# Designing a nanobody against a Kaistia Tat pathway signal sequence domain protein

The target is a Tat pathway signal sequence domain protein from Kaistia.

Target sequence: MSVSSDRKRSGLVQSLACVALLAAGTTTALAEGTPRSISIELNGAEANGKACRLSFVVANGLEQSIDDMALELVLFDKEGRVDRFVVVRTAKVPAGKSRVRQFDIPETTCPSIARILVNDVKECAGAGLTPAACAESIQVASRSDIKFEN

Starting nanobody: QVQLQESGGGLVQPGGSLRLSCAASGFTLSKYLTYWVRQAPEKGLEWVSTILSSKGRTYYKDSVKGRFTVSRDNAKNTLYLQMNSLKPEDAAQYYCAKLEDMSSRSSGPSDSRGQGTQVTVSS

Co-folded model of the target and the binder:
């Protein structure tokens, strides 16, 4: 909380005194106005032999480290039909950090994948974490031609 | 060791029914996503049906929806595929599979499968 220095100006500013509170401090890291979240970006897809290698950037915006998270993904073909399920694990993603995770989807050409859905969080290990809470915190994006949805 | 043993295949006429069984050992079936795939001669593996671990929700390839039902019996650690209204295009070697979790940059197998059971549909 907050807003300090201009308090000297006059009683007018006092009507916004808000807020009192502050404290010293730190800052506010710019406590950003966005909620705490786990951001997962499909950063790319490239052929690797007979597999399609998917690259994800997992950014842990939570206060807790994620010791491991298992994501159940559904891959859809160009006709919009379910092609297959895969479960991918992030391994450790420390609080406030980002990690690149790559997975080779076997016997799959990258152009054959139209869309990937985060269907469920199978596991989310870390202090105070549950699969449901992690699922609620996930936000997704794609920098590739493959749509990535939650 | 993880093992899957399929059974229940056979020869059936179009419109007939079969129930495939998949006995699992070495793991608890209900704790993993498990599924059926099939392979006709000179074709790749084709996904047929999935049952999810946590909630037991089921999913089906469009061409079998309404005709096939996947289920599991946790006490017997066995996965089933009830196949009704069979068509010639359903003829294939059927495998049940346990989905293995993928680690980053891992080259391990994406699933564990049994040896399969043959379904033949002929008029």
């Amino acid at each position: 909380m907050s807003v300090s220095s201009d308090r000297k100006r006059s009683g007018l500013v006092q009507s916004l005194a808000c807020v009192a509170l502050l404290a010293a401090g730190t800052t506010t890291a710019l406590a950003e106005g966005t909620p705490r979240s786990i951001s997962i970006e499909l950063n790319g897809a490239e052929a690797n032999g007979k597999a399609c290698r998917l690259s994800f950037v997992v950014a842990n915006g939570l206060e807790q480290s994620i010791d491991d998270m298992a994501l159940e993904l559904v891959l859809f073909d160009k006709e919009g039909r379910v092609d297959r399920f895969v479960v991918v694990r992030t391994a450790k993603v420390p609080a406030g950090k980002s990690r690149v995770r790559q997975f080779d989807i076997p016997e799959t050409t990258c152009p054959s994948i139209a869309r990937i859905l985060v269907n469920d969080v199978k596991e989310c290990a870390g202090a105070g974490l549950t699969p449901a809470a992690c699922a609620e915190s996930i936000q997704v994006a794609s920098r590739s031609d493959i749509k990535f949805e939650n | 060791q993880v093992q899957l043993q399929e059974s229940g295949g056979g020869l059936v006429q179009p419109g007939g029914s079969l129930r495939l069984s998949c006995a699992a050992s070495g793991f608890t079936l209900s704790k993993y996503l498990t599924y059926w795939v099939r392979q006709a001669p000179e074709k790749g593996l084709e996904w047929v049906s999935t049952i999810l671990s946590s909630k037991g929700r089921t999913y089906y390839k469009d061409s079998v929806k309404g005709r096939f039902t996947v289920s599991r019996d946790n006490a017997k650690n066995t996965l089933y595929l009830q196949m009704n209204s069979l068509k010639p295009e359903d003829a294939a070697q059927y495998y049940c599979a346990k989905l293995e979790d993928m680690s980053s940059r891992s080259s391990g197998p994406s699933d564990s499968r049994g040896q399969g059971t043959q379904v033949t549909v002929s008029s």

All structures and outcomes here are computed predictions, untested by experiment.

## Around the target's F85

If the binder carries Y to R at position 59, does its predicted binding get stronger?

Result: No, it weakens instead. In CDR2, Y59 rests against the target's F85. Arginine yields no reliable pose, perhaps because a flexible, charged chain poorly replaces a ring beside phenylalanine. The starting nanobody remains the parent sequence, which only an improved design displaces.

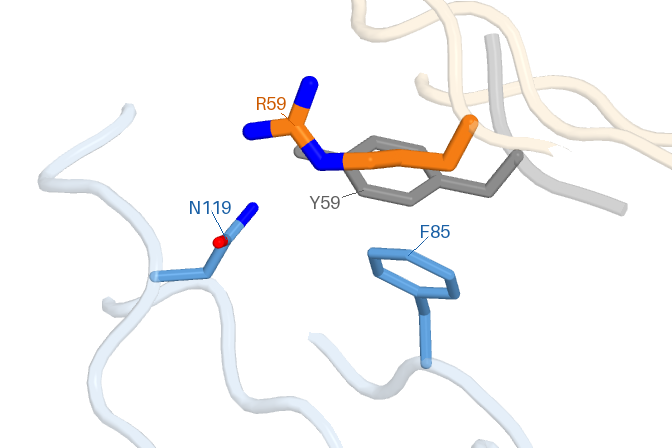
Y to R at position 59 near target F85 and N119, with the old side chain gray, the new one orange and target residues blue. Only one of the repeated predictions is pictured each time, with dashes for its possible hydrogen bonds; the discussion ignores those that don't recur across predictions.

Is predicted binding worse or better with L to H at position 33?

Result: Much worse, most likely. This CDR1 leucine touches the target's E72 and F85. With histidine the binder cannot be placed confidently, suggesting that a polar ring suits this partly oily spot poorly.

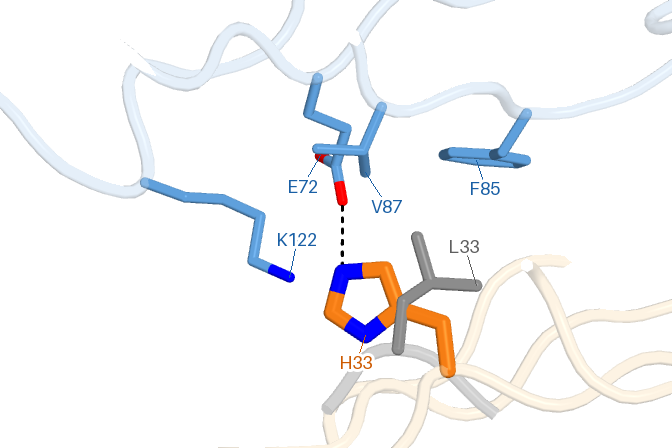
L to H at position 33, beside target E72, F85 and V87.

## CDR3 and its neighbours along the target's strands

What happens to predicted binding if we go with D to M at position 101?

Result: It gets far weaker. The binder's D101 lies against target V87 and R89 and forms salt bridges with R89 and K122. Neutral methionine cannot pair with those positive charges, which may explain why no dependable pose emerges.

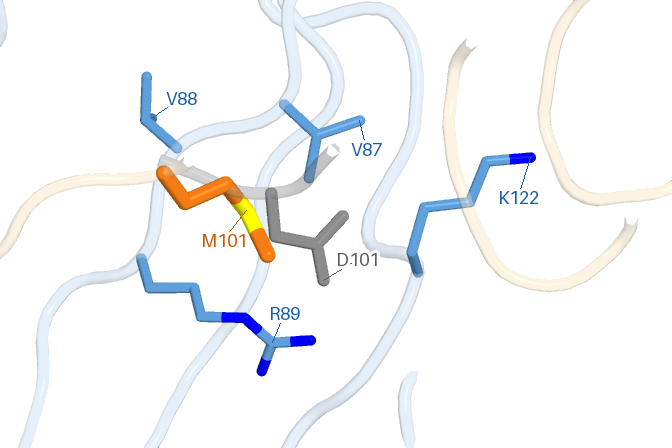
D to M at position 101, with target V87, R89 and K122.

Would G in place of M at position 102 strengthen modelled binding?

Result: No, it would weaken sharply, leaving the pose uncertain. The binder's M102 makes backbone hydrogen bonds with target V87 and R89 while nestling against V88, F103, D104 and I105. Glycine removes the side chain and probably loosens that paired backbone.

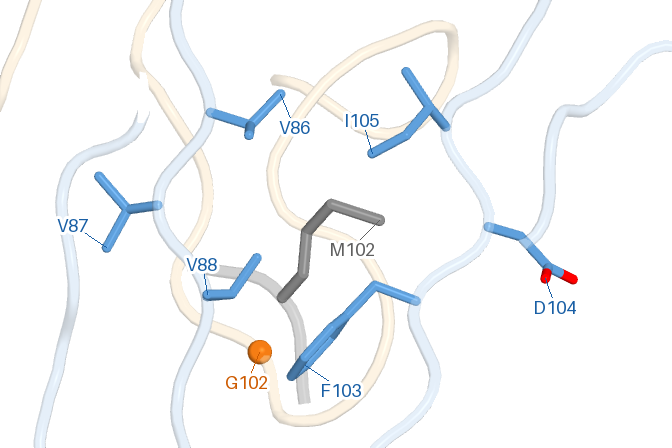
M to G at position 102, overlaid on the parent's pose, with target V88, F103 and I105.

Should we expect worse or better binding from L to W at position 33 with T to I at position 50?

Result: Far worse, most likely, with no trustworthy pose. Both original residues touch the target's F85. Tryptophan may crowd it, and isoleucine trades a hydroxyl for more hydrocarbon, but we cannot separate their effects.

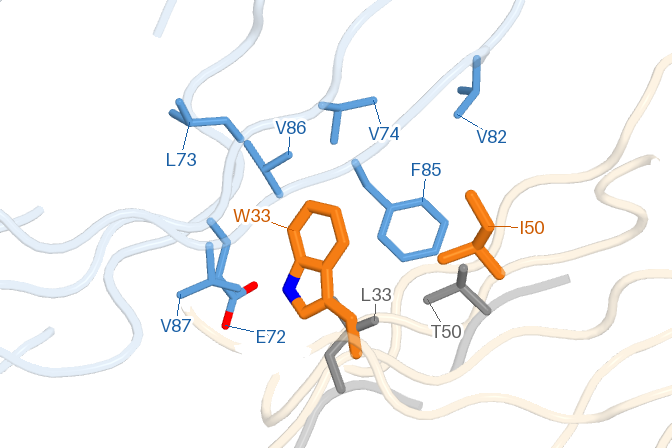
L to W at position 33 and T to I at position 50, around target E72, V82 and F85.

What does M to Y at position 102 do to computed binding?

Result: Binding gets much weaker, and no convincing complex emerges. Methionine can bend to fit among the target's V88, F103 and I105, whereas a rigid ring with a polar tip plausibly cannot.

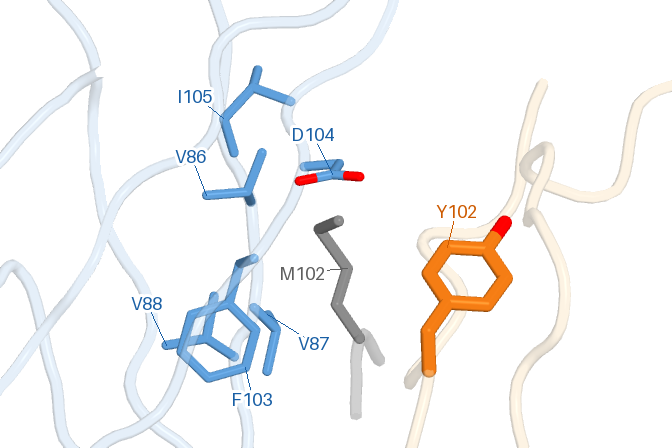
M to Y at position 102, overlaid on the parent's pose, with target V88, F103 and I105.

If the binder carries L to A at position 99 and M to F at position 102, is stronger binding predicted?

Result: No, it weakens greatly, and the pose is unresolved. Alanine shortens a side chain that touches target F85, V86 and V87, while phenylalanine puts a stiff ring in methionine's place. Either replacement, or both, could be responsible.

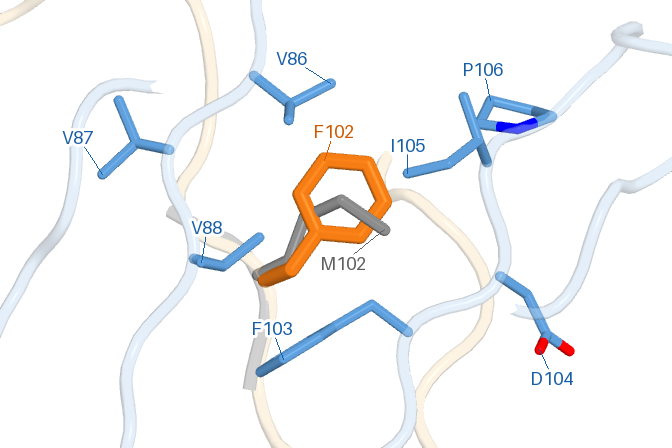
M to F at position 102, among target V86, V88, F103 and I105.

Does modelled binding get worse or better with D to I at position 101?

Result: Worse, most likely, again without a reliable pose. Isoleucine also lacks the charge to pair with target R89 and K122. The contacts do not explain why it costs less than methionine.

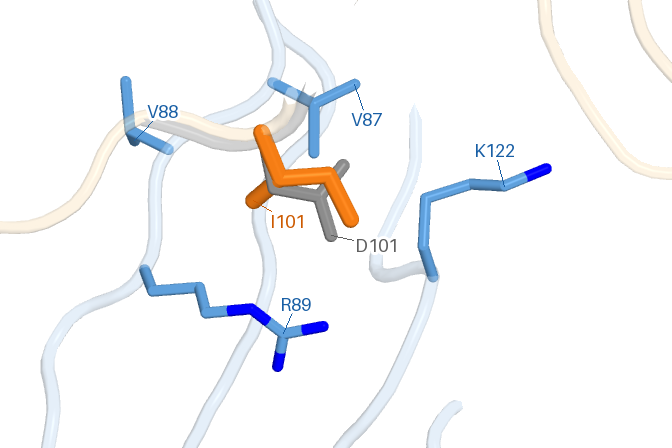
D to I at position 101, with target V87, R89 and K122.

## Across CDR2 and CDR3

What happens to predicted binding with S to R at position 54?

Result: It improves. Serine only grazes the target's D120. Arginine forms a salt bridge with it, hydrogen-bonds to the backbone of target V121 and leans on P131, so length and positive charge probably both help.

Elsewhere, binder Y32, L33 and W47 gain contacts with target K122, V87 and F85 respectively, while binder L99 leaves V87. This design becomes the parent sequence.

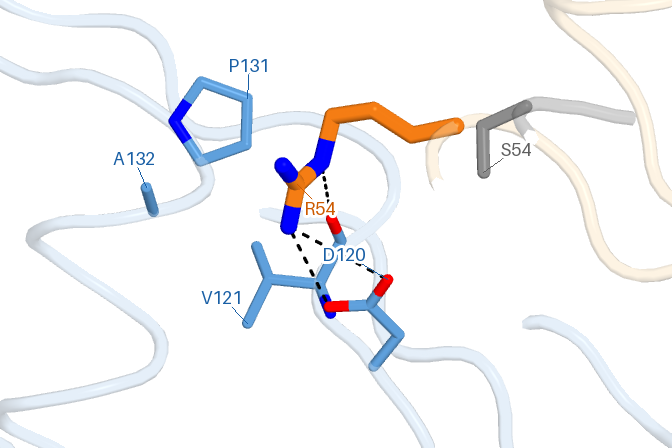
S to R at position 54, with target D120, V121 and P131.

With the binder's R54 in place, would M to Y at position 102 strengthen predicted binding?

Result: No, it would again weaken severely. In the parent sequence, methionine touches target V86, V88 and F103 and keeps its backbone bonds. Tyrosine gives no credible pose, so the CDR2 gain apparently cannot offset a poor fit here.

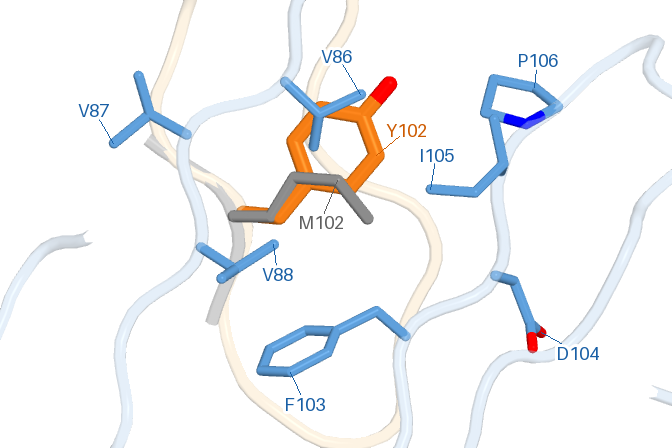
M to Y at position 102, among target V86, V88 and F103.

Is binding expected to be worse or better with L to F at position 52 and S to Y at position 110?

Result: Better, most likely. Phenylalanine keeps leucine's target partners, E72, F85 and N119, and offers them a broader face. Serine 110 has no lasting contact, but tyrosine reaches target R84 and P106 and hydrogen-bonds to the backbone of F85.

The binder's R105 also gains a hydrogen bond to target Q102, though it approaches the target's similarly charged R53. Neither replacement can take sole credit, and both enter the parent sequence.

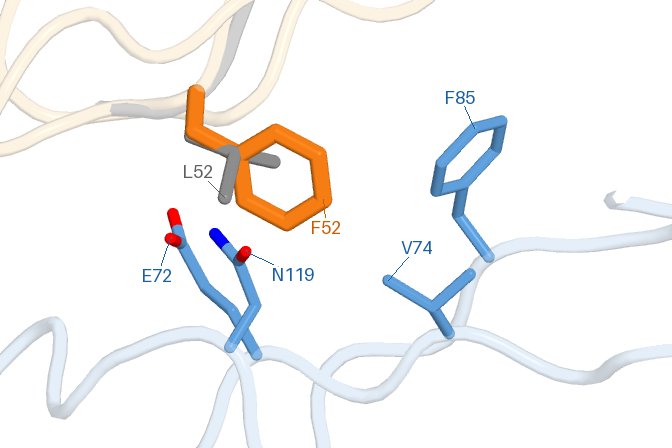
L to F at position 52, with target E72, F85 and N119.

## Beside the target's E72

What becomes of modelled binding if we choose F to E at position 52?

Result: It gets weaker. Glutamate hydrogen-bonds to target N119, but gives up the ring's contact with F85 and brings negative charge near the target's E72 and D120, where repulsion is likely. Binder S53 also loses its hydrogen bonds to E72.

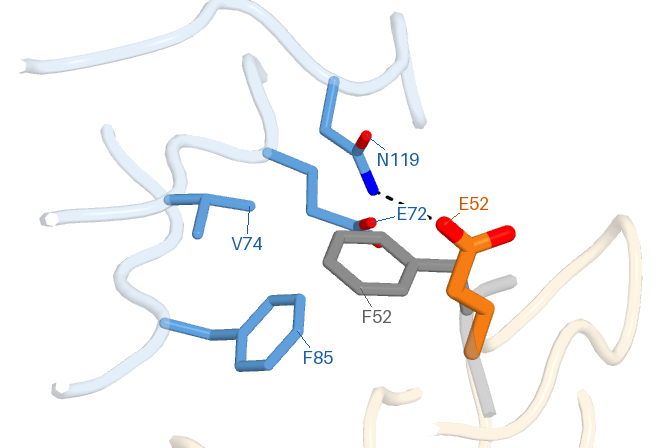
F to E at position 52, with target E72, F85 and N119.

If the binder carries F to L at position 52 and R to H at position 54, does computed binding strengthen?

Result: No, it weakens greatly. Leucine retains only target F85, and histidine holds none of arginine's contacts with target D120, V121 and P131. Binder S53 lets go of target E72 too. Since an earlier parent sequence tolerates leucine, losing arginine is the likelier cause, though this design does not isolate it.

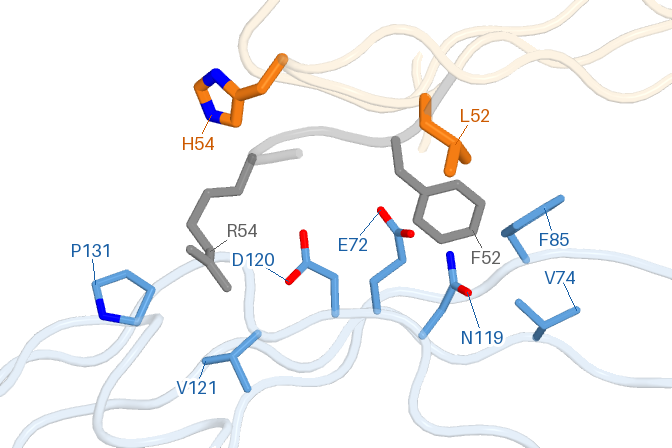
F to L at position 52 and R to H at position 54, with target E72, F85, D120 and P131.

Is predicted binding worse or better with L to I at position 33?

Result: Worse, most likely. Leucine touches target F85, whereas isoleucine meets E72 and V87 instead, and binder S53 loses its backbone hydrogen bond to E72. The two side chains are equal in size, so branching seems to matter.

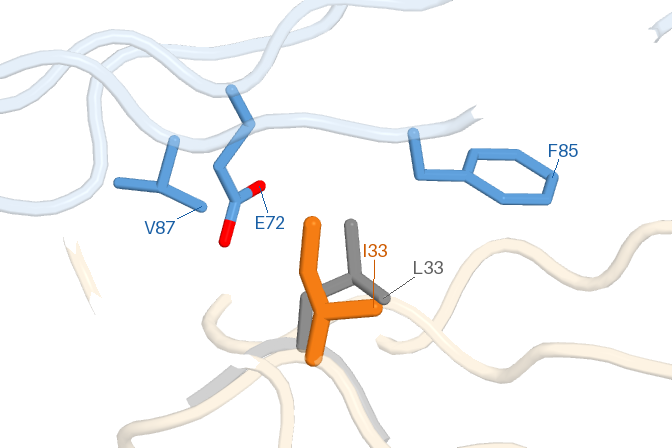
L to I at position 33, with target E72, F85 and V87.

## Near the target's V87, R89 and K122

What happens to predicted binding with Y to N at position 32 and S to G at position 107?

Result: Nothing really; it is roughly unchanged. Asparagine hydrogen-bonds to target K122, which tyrosine only brushes, and position 107 makes no consistent contact either way. The new bond may merely replace one with water. Neither replacement is kept.

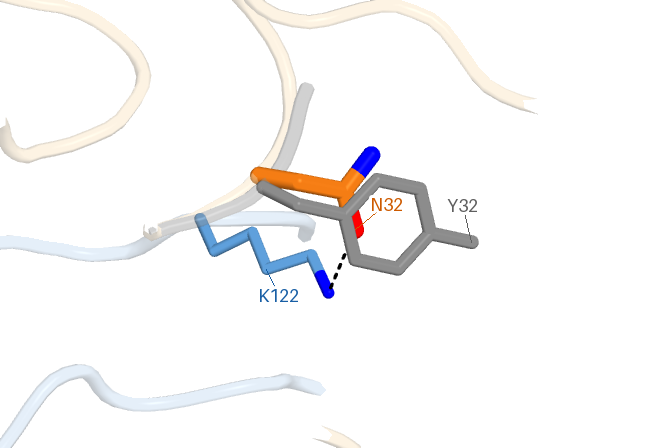
Y to N at position 32, beside target K122.

Would E to D at position 100 make modelled binding stronger?

Result: No, it would weaken instead. Both acids only skim target V87, so direct contacts offer no explanation. The effect may be indirect: binder Y110 loses its hydrogen bond to the backbone of target F85, although binder R105 also escapes the like charge of target R53.

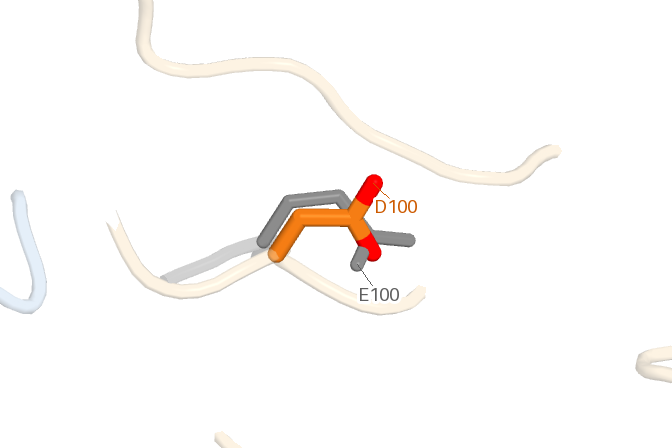
E to D at position 100, with no target residue close enough to draw.

Should we expect worse or better binding from D to S at position 101?

Result: Far worse, most likely. Serine still touches target V87 and R89 and hydrogen-bonds to R89, but the salt bridges disappear. Binder F52 also loses target E72 and N119. As with methionine and isoleucine, the missing charge is the probable cause.

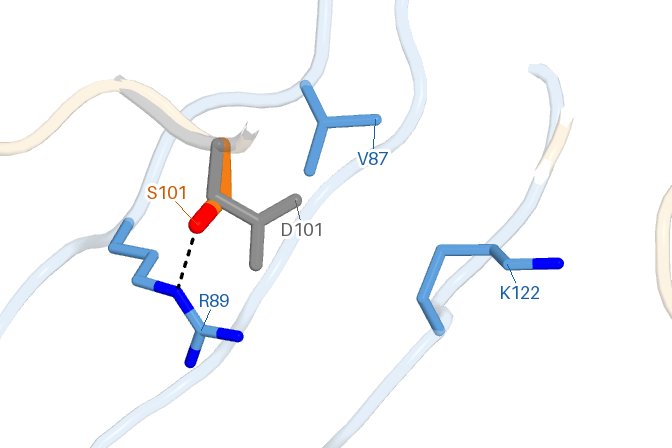
D to S at position 101, with target V87, R89 and K122.

## The whole interface

The best design carries S to R at position 54, L to F at position 52 and S to Y at position 110. It is predicted to bind far better than the starting nanobody.

Its sequence: QVQLQESGGGLVQPGGSLRLSCAASGFTLSKYLTYWVRQAPEKGLEWVSTIFSRKGRTYYKDSVKGRFTVSRDNAKNTLYLQMNSLKPEDAAQYYCAKLEDMSSRSSGPYDSRGQGTQVTVSS

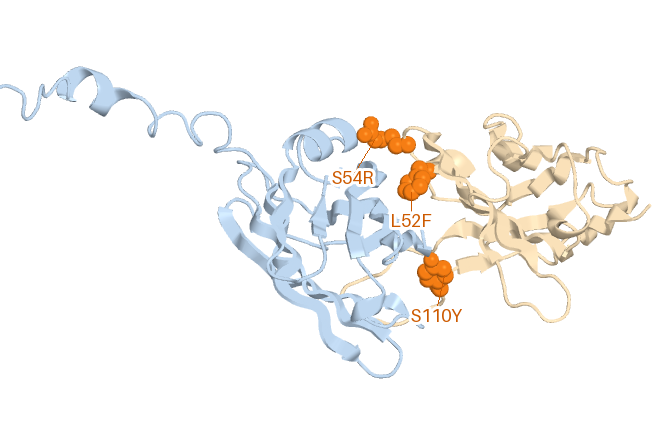
The final complex, with the target pale blue, the binder pale orange and side chains that differ from the start as orange spheres.

What does this target want from a binder? In CDR3, the predictions favor aspartate at 101, facing target R89 and K122, and flexible, nonpolar methionine at 102, where the backbones pair. They also prefer glutamate to aspartate at 100, despite its scant contact.

Around target F85, they favor nonpolar and aromatic side chains: leucine at 33, tyrosine at 59 and, supported as a pair, phenylalanine at 52 with tyrosine at 110. At 54 they favor a long, positive arginine that reaches target D120.

The predictions argue against neutral residues at 101, glycine or tyrosine at 102, an acid at 52 and arginine at 59. At 33, even the modest change to isoleucine is disfavored.